# Mutating a minibinder against a Marinobacter phosphohydrolase

The target is a phosphohydrolase from Marinobacter sp.

Target sequence: MRSGDYIARCGVEGDDSWTLTASGLKLVYLRPEVESICLDDIAQHLSMLCRFTGAVSQFYSVAQHSVFVGALVKQVLDDEGVDRGVDYWDQILAALLHDAEETYTNDLASPLKSCIRGKYKWIASGIERKVFERYGIDWDYRNALVKACDNKAIIVERFYFMPEHPDWPKVSVEEMEYPKPRLMEHDEAKLIFTNTVRAALKVRNALLAEVNGA

Starting binder sequence: GDDDDDDAAALFSNKDLSEIYSGLISDFKFIFFLFSDPDDDDDDEEAFKIAMSIVEPVMKFQLKKKGVSKEDRKIFEKAVNKRAKKIYKKFKK

Backbone model:
């Protein structure tokens, strides 16, 4: 026998519905606040989330993916000769944090999100905006460059970790520009992600302080 | 430095330690790239410091988790630092 009397559904409170994070913070889905957001939770949750909803030959975390997308954005900015100011680091940070809302919403496959549409995307976008606000990153950097690099990362990750399918773009071994991503255990991925984001924030914030102090 | 490589050789006969070493060097290269400026040597030195500051906690965590002795951790850490310095200096010339 199952009923509401036997199963407490913590966090299910209508428009006040919320989730508990690994550090014990409470995030209300319809009203996310910066005080509910911390980097340690983001890193812990993303390092425990497997890409492609687990349709992979080896565990590959969202945390590891996020650092890869950051590196791809950096490469594009360097190739284009972009000045290494606050804007440069904000674009890299936007890439590092582009999936950070999955800390709270899980890694829902993009095709499934497309089928759902509407309220789910609005909630997820609201949380992502609050993450960017938490770290002072202009939402305008959640942009086409980040999306293009995310798509490139997906191609590399699919090539090495997912089964082939005739409906997916085919990249030959000779055309694949990137080596197979090294597997990271979740605790390594957590440390690398956490400390990479912290270092990028430190560099960016030092540059921002110089601009504001001038 | 070839002498420090000899001191570490016995440690790297251990498959787990060899795999950890290769992974840390891969992590160093990746993070160094992320923070480096290909056109500015001064930024490359800062990138080296940042990359080592990120890799060192990962290294200490992994060695401790494997139960590596304090003496062997020092040898291992020295080998990683030496290799990272060679990589950094190779990119400068």
């Amino acid at each position: 026998m199952r009923s509401g009397d036997y199963i407490a559904r913590c966090g299910v409170e209508g428009d006040d519905s919320w989730t508990l994070t690994a550090s014990g913070l409470k995030l209300v889905y319809l009203r996310p606040e910066v005080e509910s957001i911390c980097l340690d939770d983001i890193a812990q949750h993303l390092s425990m989330l497997c890409r492609f909803t687990g349709a992979v030959s080896q565990f590959y975390s969202v945390a590891q993916h996020s650092v890869f997308v950051g590196a791809l954005v950096k490469q594009v900015l360097d190739d284009e000769g972009v000045d290494r100011g606050v804007d440069y680091w904000d674009q890299i940070l936007a890439a590092l944090l582009h999936d950070a809302e999955e800390t709270y919403t899980n890694d829902l496959a993009s095709p499934l999100k497309s089928c759902i549409r509407g309220k789910y995307k609005w909630i997820a976008s609201g949380i992502e905006r609050k993450v960017f606000e938490r770290y002072g990153i202009d939402w305008d950097y959640r942009n086409a460059l980040v999306k293009a690099c995310d798509n490139k990362a997906i191609i590399v990750e699919r090539f090495y970790f997912m089964p082939e399918h005739p409906d997916w773009p085919k990249v030959s071994v000779e055309e694949m520009e990137y080596p197979k991503p090294r597997l990271m255990e979740h605790d390594e991925a957590k440390l690398i992600f956490t400390n990479t984001v912290r270092a990028a924030l430190k560099v960016r914030n030092a540059l921002l302080a110089e601009v504001n102090g001038a | 430095g070839d002498d420090d490589d000899d001191d570490a050789a016995a440690l790297f006969s251990n498959k787990d330690l060899s795999e950890i070493y290769s992974g840390l060097i891969s992590d160093f290269k990746f993070i160094f790239f992320l923070f480096s400026d290909p056109d500015d040597d001064d930024d490359d030195e800062e990138a080296f410091k940042i990359a080592m500051s990120i890799v060192e906690p990962v290294m200490k965590f992994q060695l401790k988790k494997k139960g590596v002795s304090k003496e062997d951790r020092k040898i291992f850490e020295k080998a990683v630092n030496k290799r990272a310095k060679k990589i950094y200096k190779k990119f400068k010339k």

Every structure described here, and every gain, loss or neutral effect, is computed rather than measured.

## The binder's second helix

The first round mutates Phe35 to Met, at the end of the binder's second helix, and predicted affinity is far lower. In the parent sequence, the best design so far, the ring nestles against the target's Trp89, Thr196, Ala199 and Ala200. With methionine, the binder cannot be placed reliably. A flexible chain, though hydrophobic, is probably a poor substitute for a broad, rigid ring here.

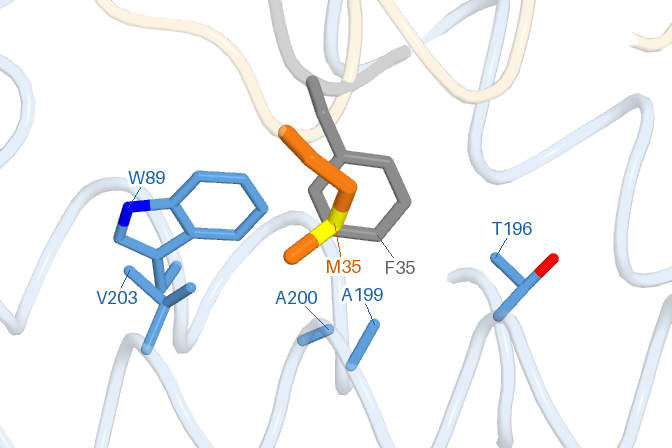
Phe35 to Met, with the old side chain gray, the new one orange, and target residues Trp89, Thr196, Ala199, Ala200 and Val203 blue. The close-ups each come from a single predicted structure, whose polar contacts are dashed; the text follows the consensus of the predictions, so the two can differ.

The next round combines Asn14 to Asp, in a loop, with Asp16 to Leu and Asp27 to Asn in the second helix. The predicted effect is strongly negative. Only position 27 consistently touches the target, where aspartate forms a salt bridge with Arg182 but lies near the like-charged Glu188. Asparagine hydrogen-bonds to both instead. Losing the charge pair may outweigh the relief from repulsion, although the other mutations could contribute.

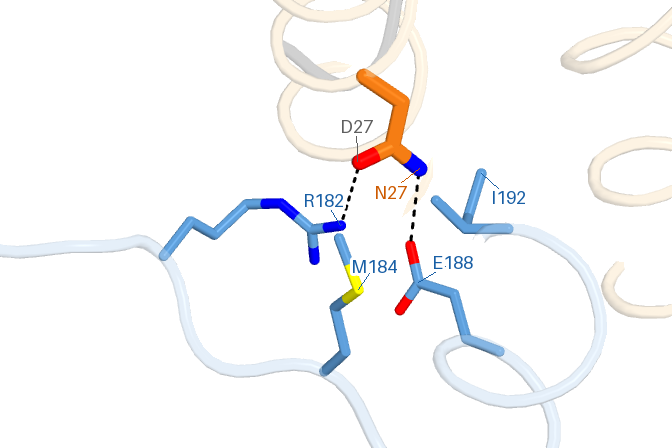
Asp27 to Asn, beside target residues Arg182, Met184, Glu188 and Ile192.

Mutating Phe35 to Val also gives much lower predicted affinity. The modelled complex becomes too uncertain to show new contacts. Valine is probably too short to span the target surface from Trp89 to Ala200, and its branched shape is less suited to a helix. Phe35 stays.

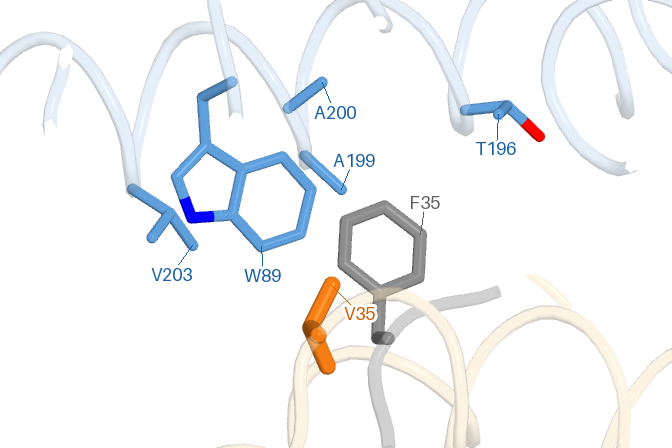
Phe35 to Val, with the target's Trp89, Thr196, Ala199 and Ala200.

## The binder's third helix

With Ile54 to Lys, in the third helix, the predicted effect is large and negative. Isoleucine rests against the target's Asn195, while the lysine variant has no dependable binding position. Although asparagine is polar, this spot may be too enclosed for a long, charged side chain that needs water around its tip.

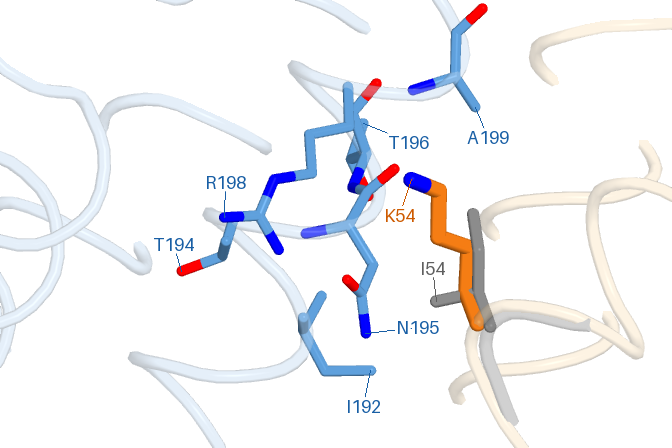
Ile54 to Lys, overlaid on the parent's pose, near target residues Ile192, Asn195, Thr196 and Arg198.

Farther along that helix, Lys65 to Tyr lowers predicted affinity. Lysine forms salt bridges with the target's Glu185 and Asp187, whereas tyrosine finds no lasting partner. This acidic patch appears to favor a positive charge, and the parent sequence keeps its lysine.

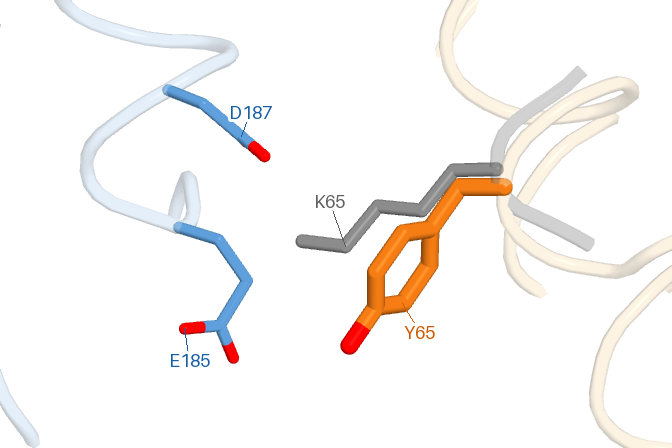
Lys65 to Tyr, with the target's Glu185 and Asp187.

One helical turn back, Phe61 to His gives higher predicted affinity. Both rings lie against the target's Asp187 and Leu191, but histidine also hydrogen-bonds to Asp187. A ring with polar nitrogens plausibly suits a surface that is part hydrophobic and part charged. His61 enters the parent sequence.

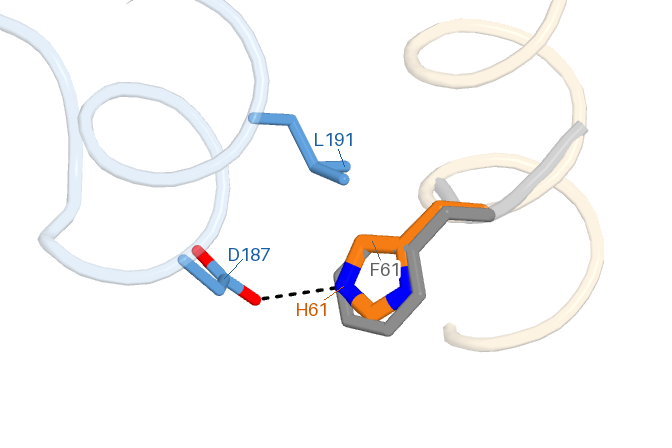
Phe61 to His, with the target's Asp187 and Leu191.

The following round makes Ser13 to Gly and Asn14 to Asp in a loop, plus Pro57 to Ile in the third helix. The predicted effect is positive, and all three are carried forward. Neither loop position engages the target. Proline only grazes the target's Leu191 and Asn195, while isoleucine settles against Leu191, which the binder's Val58 stops touching. Closer packing and the removal of a proline from a helix could both help, but the credit cannot be assigned to one mutation.

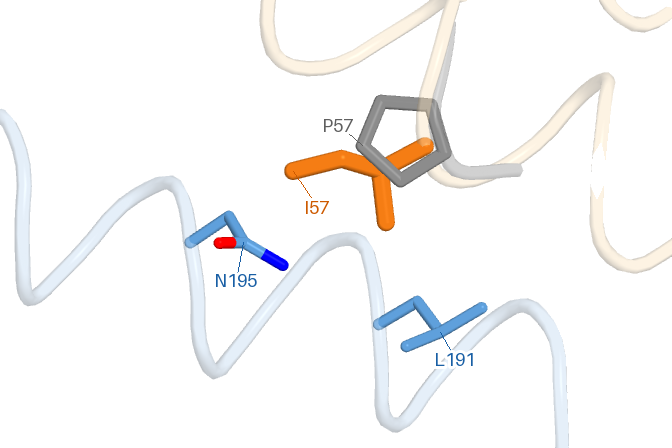
Pro57 to Ile, beside target residues Leu191 and Asn195.

Gln62 to Phe, also in the third helix, leaves predicted affinity about the same. A hydrogen bond to the target's Glu188 gives way to ring contact with Asp187 and Glu188. The added surface may roughly repay the lost bond, and Gln62 is retained.

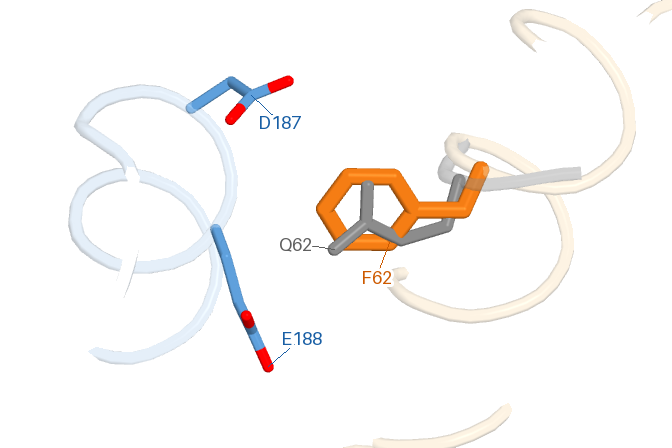
Gln62 to Phe, with the target's Asp187 and Glu188.

## Either side of the loop between the second and third helices

Ile31 to Thr, Leu34 to Ile and Phe35 to Tyr come together in the second helix, and predicted affinity is far lower. Position 31 only skims the target in either form, and position 34 shifts from the target's Lys74 to Ala71. Tyr35 keeps much of the ring's packing and hydrogen-bonds to the target backbone at Thr196 and Ala200, but loses contact with Val203. The hydroxyl may crowd a site that fits phenylalanine closely, or the two new beta-branched residues may weaken the helix.

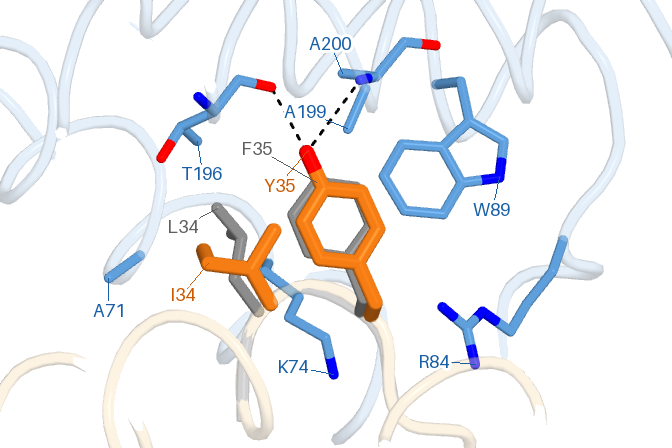
Phe35 to Tyr and Leu34 to Ile, among target residues including Ala71, Lys74, Trp89, Thr196 and Ala200.

For Asp44 to Asn, early in the third helix, the predicted effect is neutral. Neither side chain holds a contact with the target, so the charge probably matters little there. The mutation is not kept.

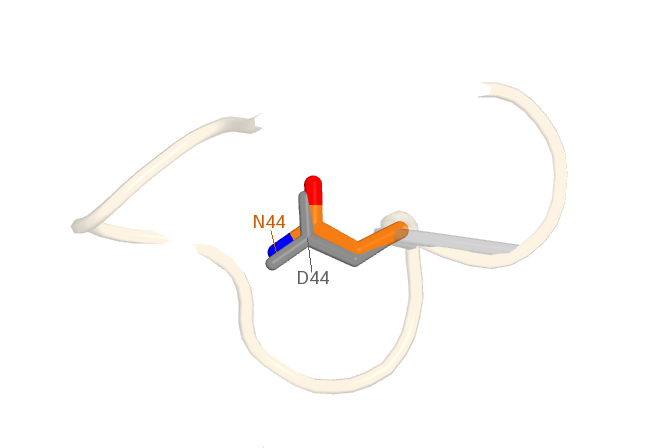
Asp44 to Asn, with no target residue near enough to draw.

Back in the second helix, Phe33 to His leaves predicted affinity essentially unchanged. Phenylalanine covers the target's Ala71, Lys74 and Gln75, while histidine keeps only the backbone hydrogen bond to Lys74. That side-chain packing seems to contribute little, although Phe33 remains in the parent sequence.

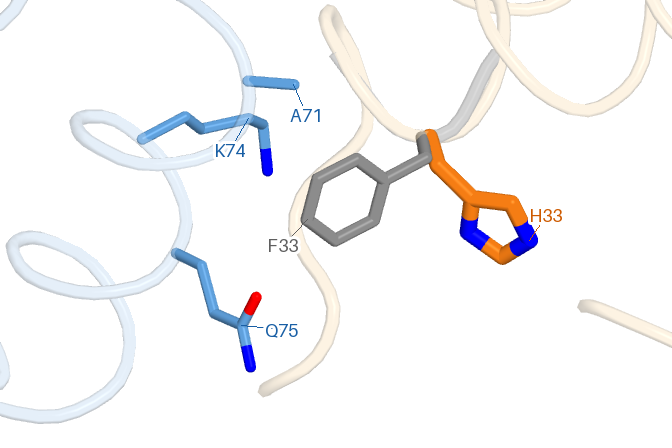
Phe33 to His, with the target's Ala71, Lys74 and Gln75.

## Across the binding face and out to the first helix

Gly23 to Ala and Phe33 to Leu, in the second helix, are next joined by Ile54 to Gln in the third. The predicted effect is strongly negative. In the parent, Gly23 makes a backbone hydrogen bond to the target's Arg182, Phe33 lies over the target's Lys74 and its neighbors, and Ile54 meets the target's Asn195. The variant yields no trustworthy complex. The earlier lysine result casts suspicion on position 54, though this round does not isolate it.

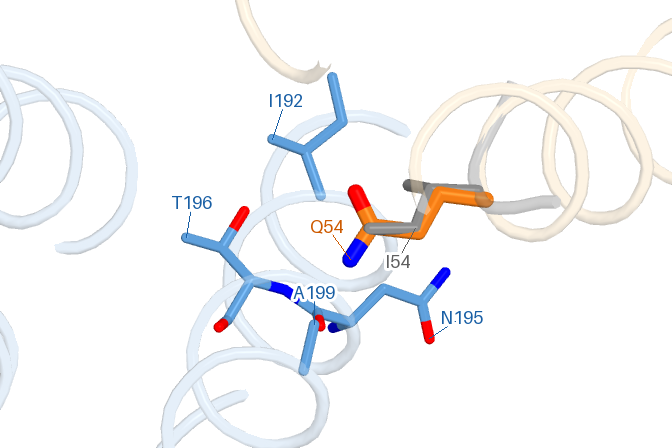
Ile54 to Gln, near target residues Ile192, Asn195, Thr196 and Ala199.

Another round combines Gly23 to Phe, Asp37 to Asn in the connecting loop, and Val58 to Asn in the third helix. Predicted affinity is lower. Phe23 leans on the target's Arg182 without the backbone hydrogen bond, and Asn37 turns a salt bridge with the target's Arg84 into a hydrogen bond. Asn58 only brushes the target's Glu188 and Ile192, where valine sits snugly. The binder's Asp27, Phe35 and Pro38 lose contacts too, suggesting a general loosening.

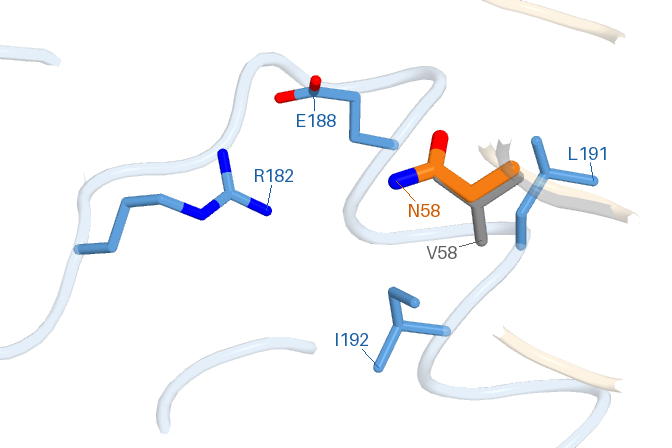
Val58 to Asn, with the target's Arg182, Glu188, Leu191 and Ile192.

Together, Gly23 to Glu, Ile57 to Val and Gln62 to Lys have a neutral predicted effect. Val57 still reaches the target's Leu191. Glu23 gains a salt bridge with the target's Arg182 but approaches its Glu188, and Lys62 does the reverse. With opposite target charges so close together, attraction and repulsion may cancel. The binder's Asp27 and Phe35 also give up some packing, and the parent sequence stands.

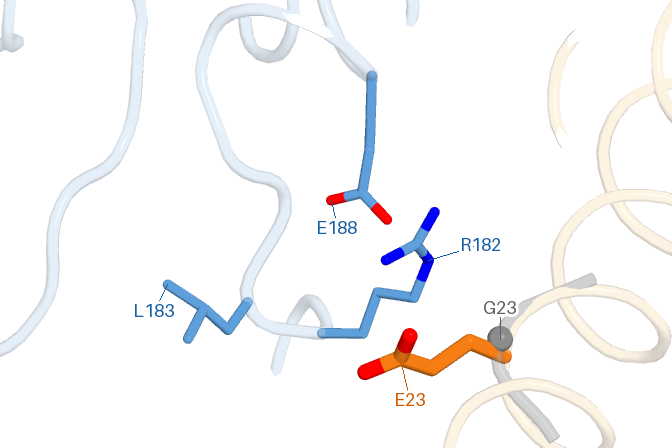
Gly23 to Glu, beside target residues Arg182, Leu183 and Glu188.

In the first helix, Asp7 to Ile makes no clear difference to predicted affinity. Neither residue engages the target, which probably explains why so large a change in chemistry is tolerated. Asp7 is retained.

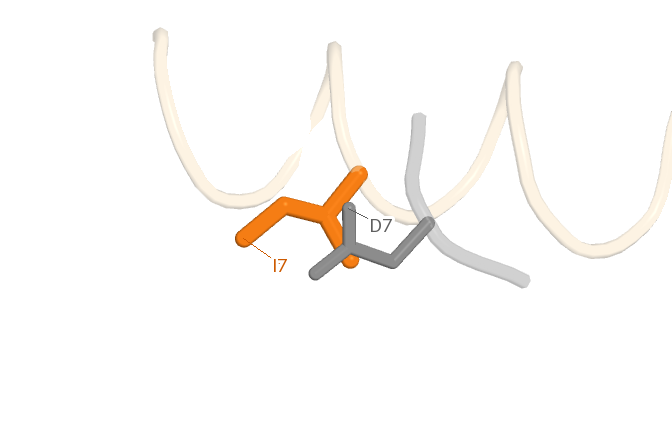
Asp7 to Ile, with no target residue within drawing range.

Ser26 to Asp and Phe33 to Trp, in the second helix, accompany His61 to Lys in the third, and the predicted effect is negative. Asp26 turns a glancing contact with the target's Arg182 into a salt bridge, Trp33 keeps the partners of phenylalanine, and the binder's Val58 regains the target's Leu191. Lys61 still touches Leu191 but, despite its positive charge, loses both the hydrogen bond and the packing with the target's Asp187. That loss is a plausible cause, given the earlier gain from histidine alone.

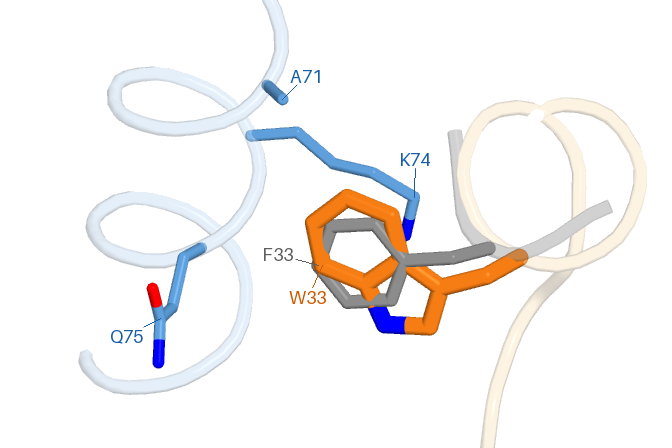
Phe33 to Trp, with the target's Ala71, Lys74 and Gln75.

Predicted affinity is far lower when Phe30 to Leu and Phe35 to Leu, in the second helix, are combined with Ile54 to Leu. In the parent, Phe30 lies against the target's Val67 and Ala71, Phe35 occupies the site beside the target's Trp89, and Ile54 meets the target's Asn195. The variant's placement is uncertain. All three positions remain hydrophobic, so size and shape probably matter, as the single mutations at position 35 suggest.

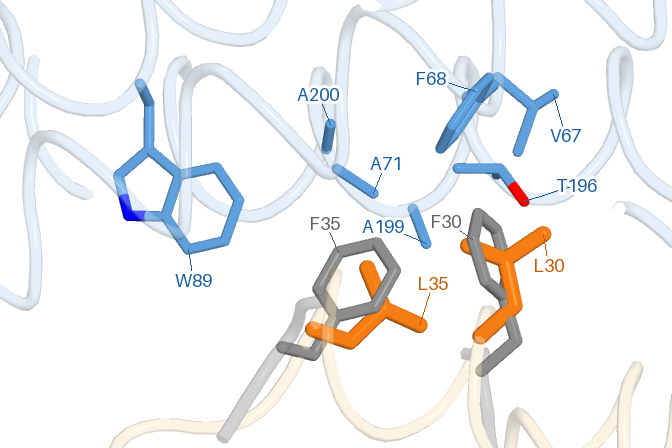
Phe35 to Leu and Phe30 to Leu, among target residues including Val67, Phe68, Ala71, Trp89 and Ala199.

A round of Asp27 to Asn, Val58 to Tyr and Lys65 to Asn has a large negative predicted effect. It removes the charges that pair with the target's Arg182 and Asp187, and puts a bulky ring where valine fits against the target's Glu188 and Ile192. No reliable bound arrangement emerges, so lost attraction and crowding both remain possible explanations. None of these mutations is kept.

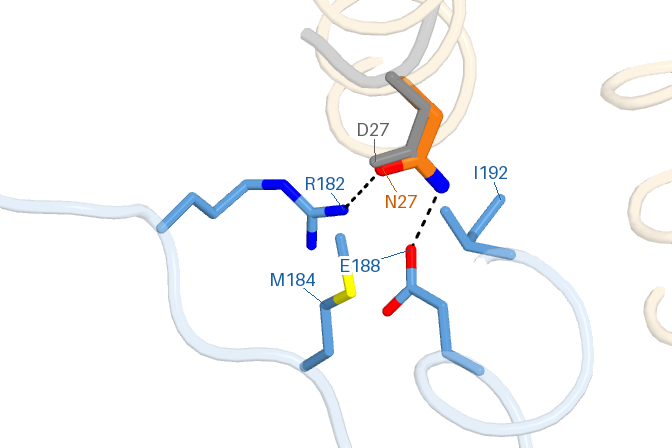
Asp27 to Asn, with the target's Arg182, Met184, Glu188 and Ile192.

## The whole interface

The best design carries Ser13 to Gly, Asn14 to Asp, Pro57 to Ile and Phe61 to His. Its predicted affinity is far higher than that of the starting binder, and its interface is modelled with confidence.

Final binder sequence: GDDDDDDAAALFGDKDLSEIYSGLISDFKFIFFLFSDPDDDDDDEEAFKIAMSIVEIVMKHQLKKKGVSKEDRKIFEKAVNKRAKKIYKKFKK

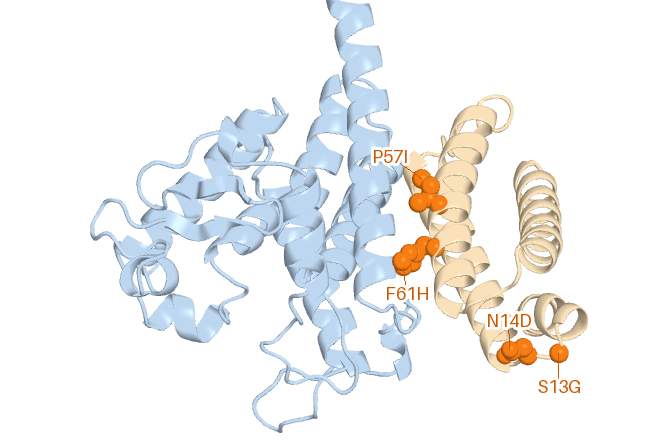
The final complex, with the target pale blue, the binder pale orange, and side chains that differ from the start as orange spheres.

The predictions favor phenylalanine at binder position 35, against the target's Trp89, Thr196, Ala199, Ala200 and Val203, and isoleucine at position 54, against the target's Asn195. The binder's Phe30, Val58 and an isoleucine or valine at position 57 extend this hydrophobic face, although the evidence for them comes from combined mutations.

Among polar contacts, the predictions favor His61 and Lys65 on the binder, both facing the target's Asp187. Less directly, they support the binder's Asp27 and Asp37, opposite the target's Arg182 and Arg84 respectively. Binder positions 33 and 62 allow some variation, as do 7 and 44 away from the interface.

The changes to avoid, by these predictions, are smaller or more flexible side chains at position 35, lysine and perhaps other polar residues at 54, and loss of the positive charge at 65. New charges near the target's Arg182 and Glu188 bring no evident gain in the combinations tried, so an added salt bridge is best judged alongside the charges around it and the contacts given up.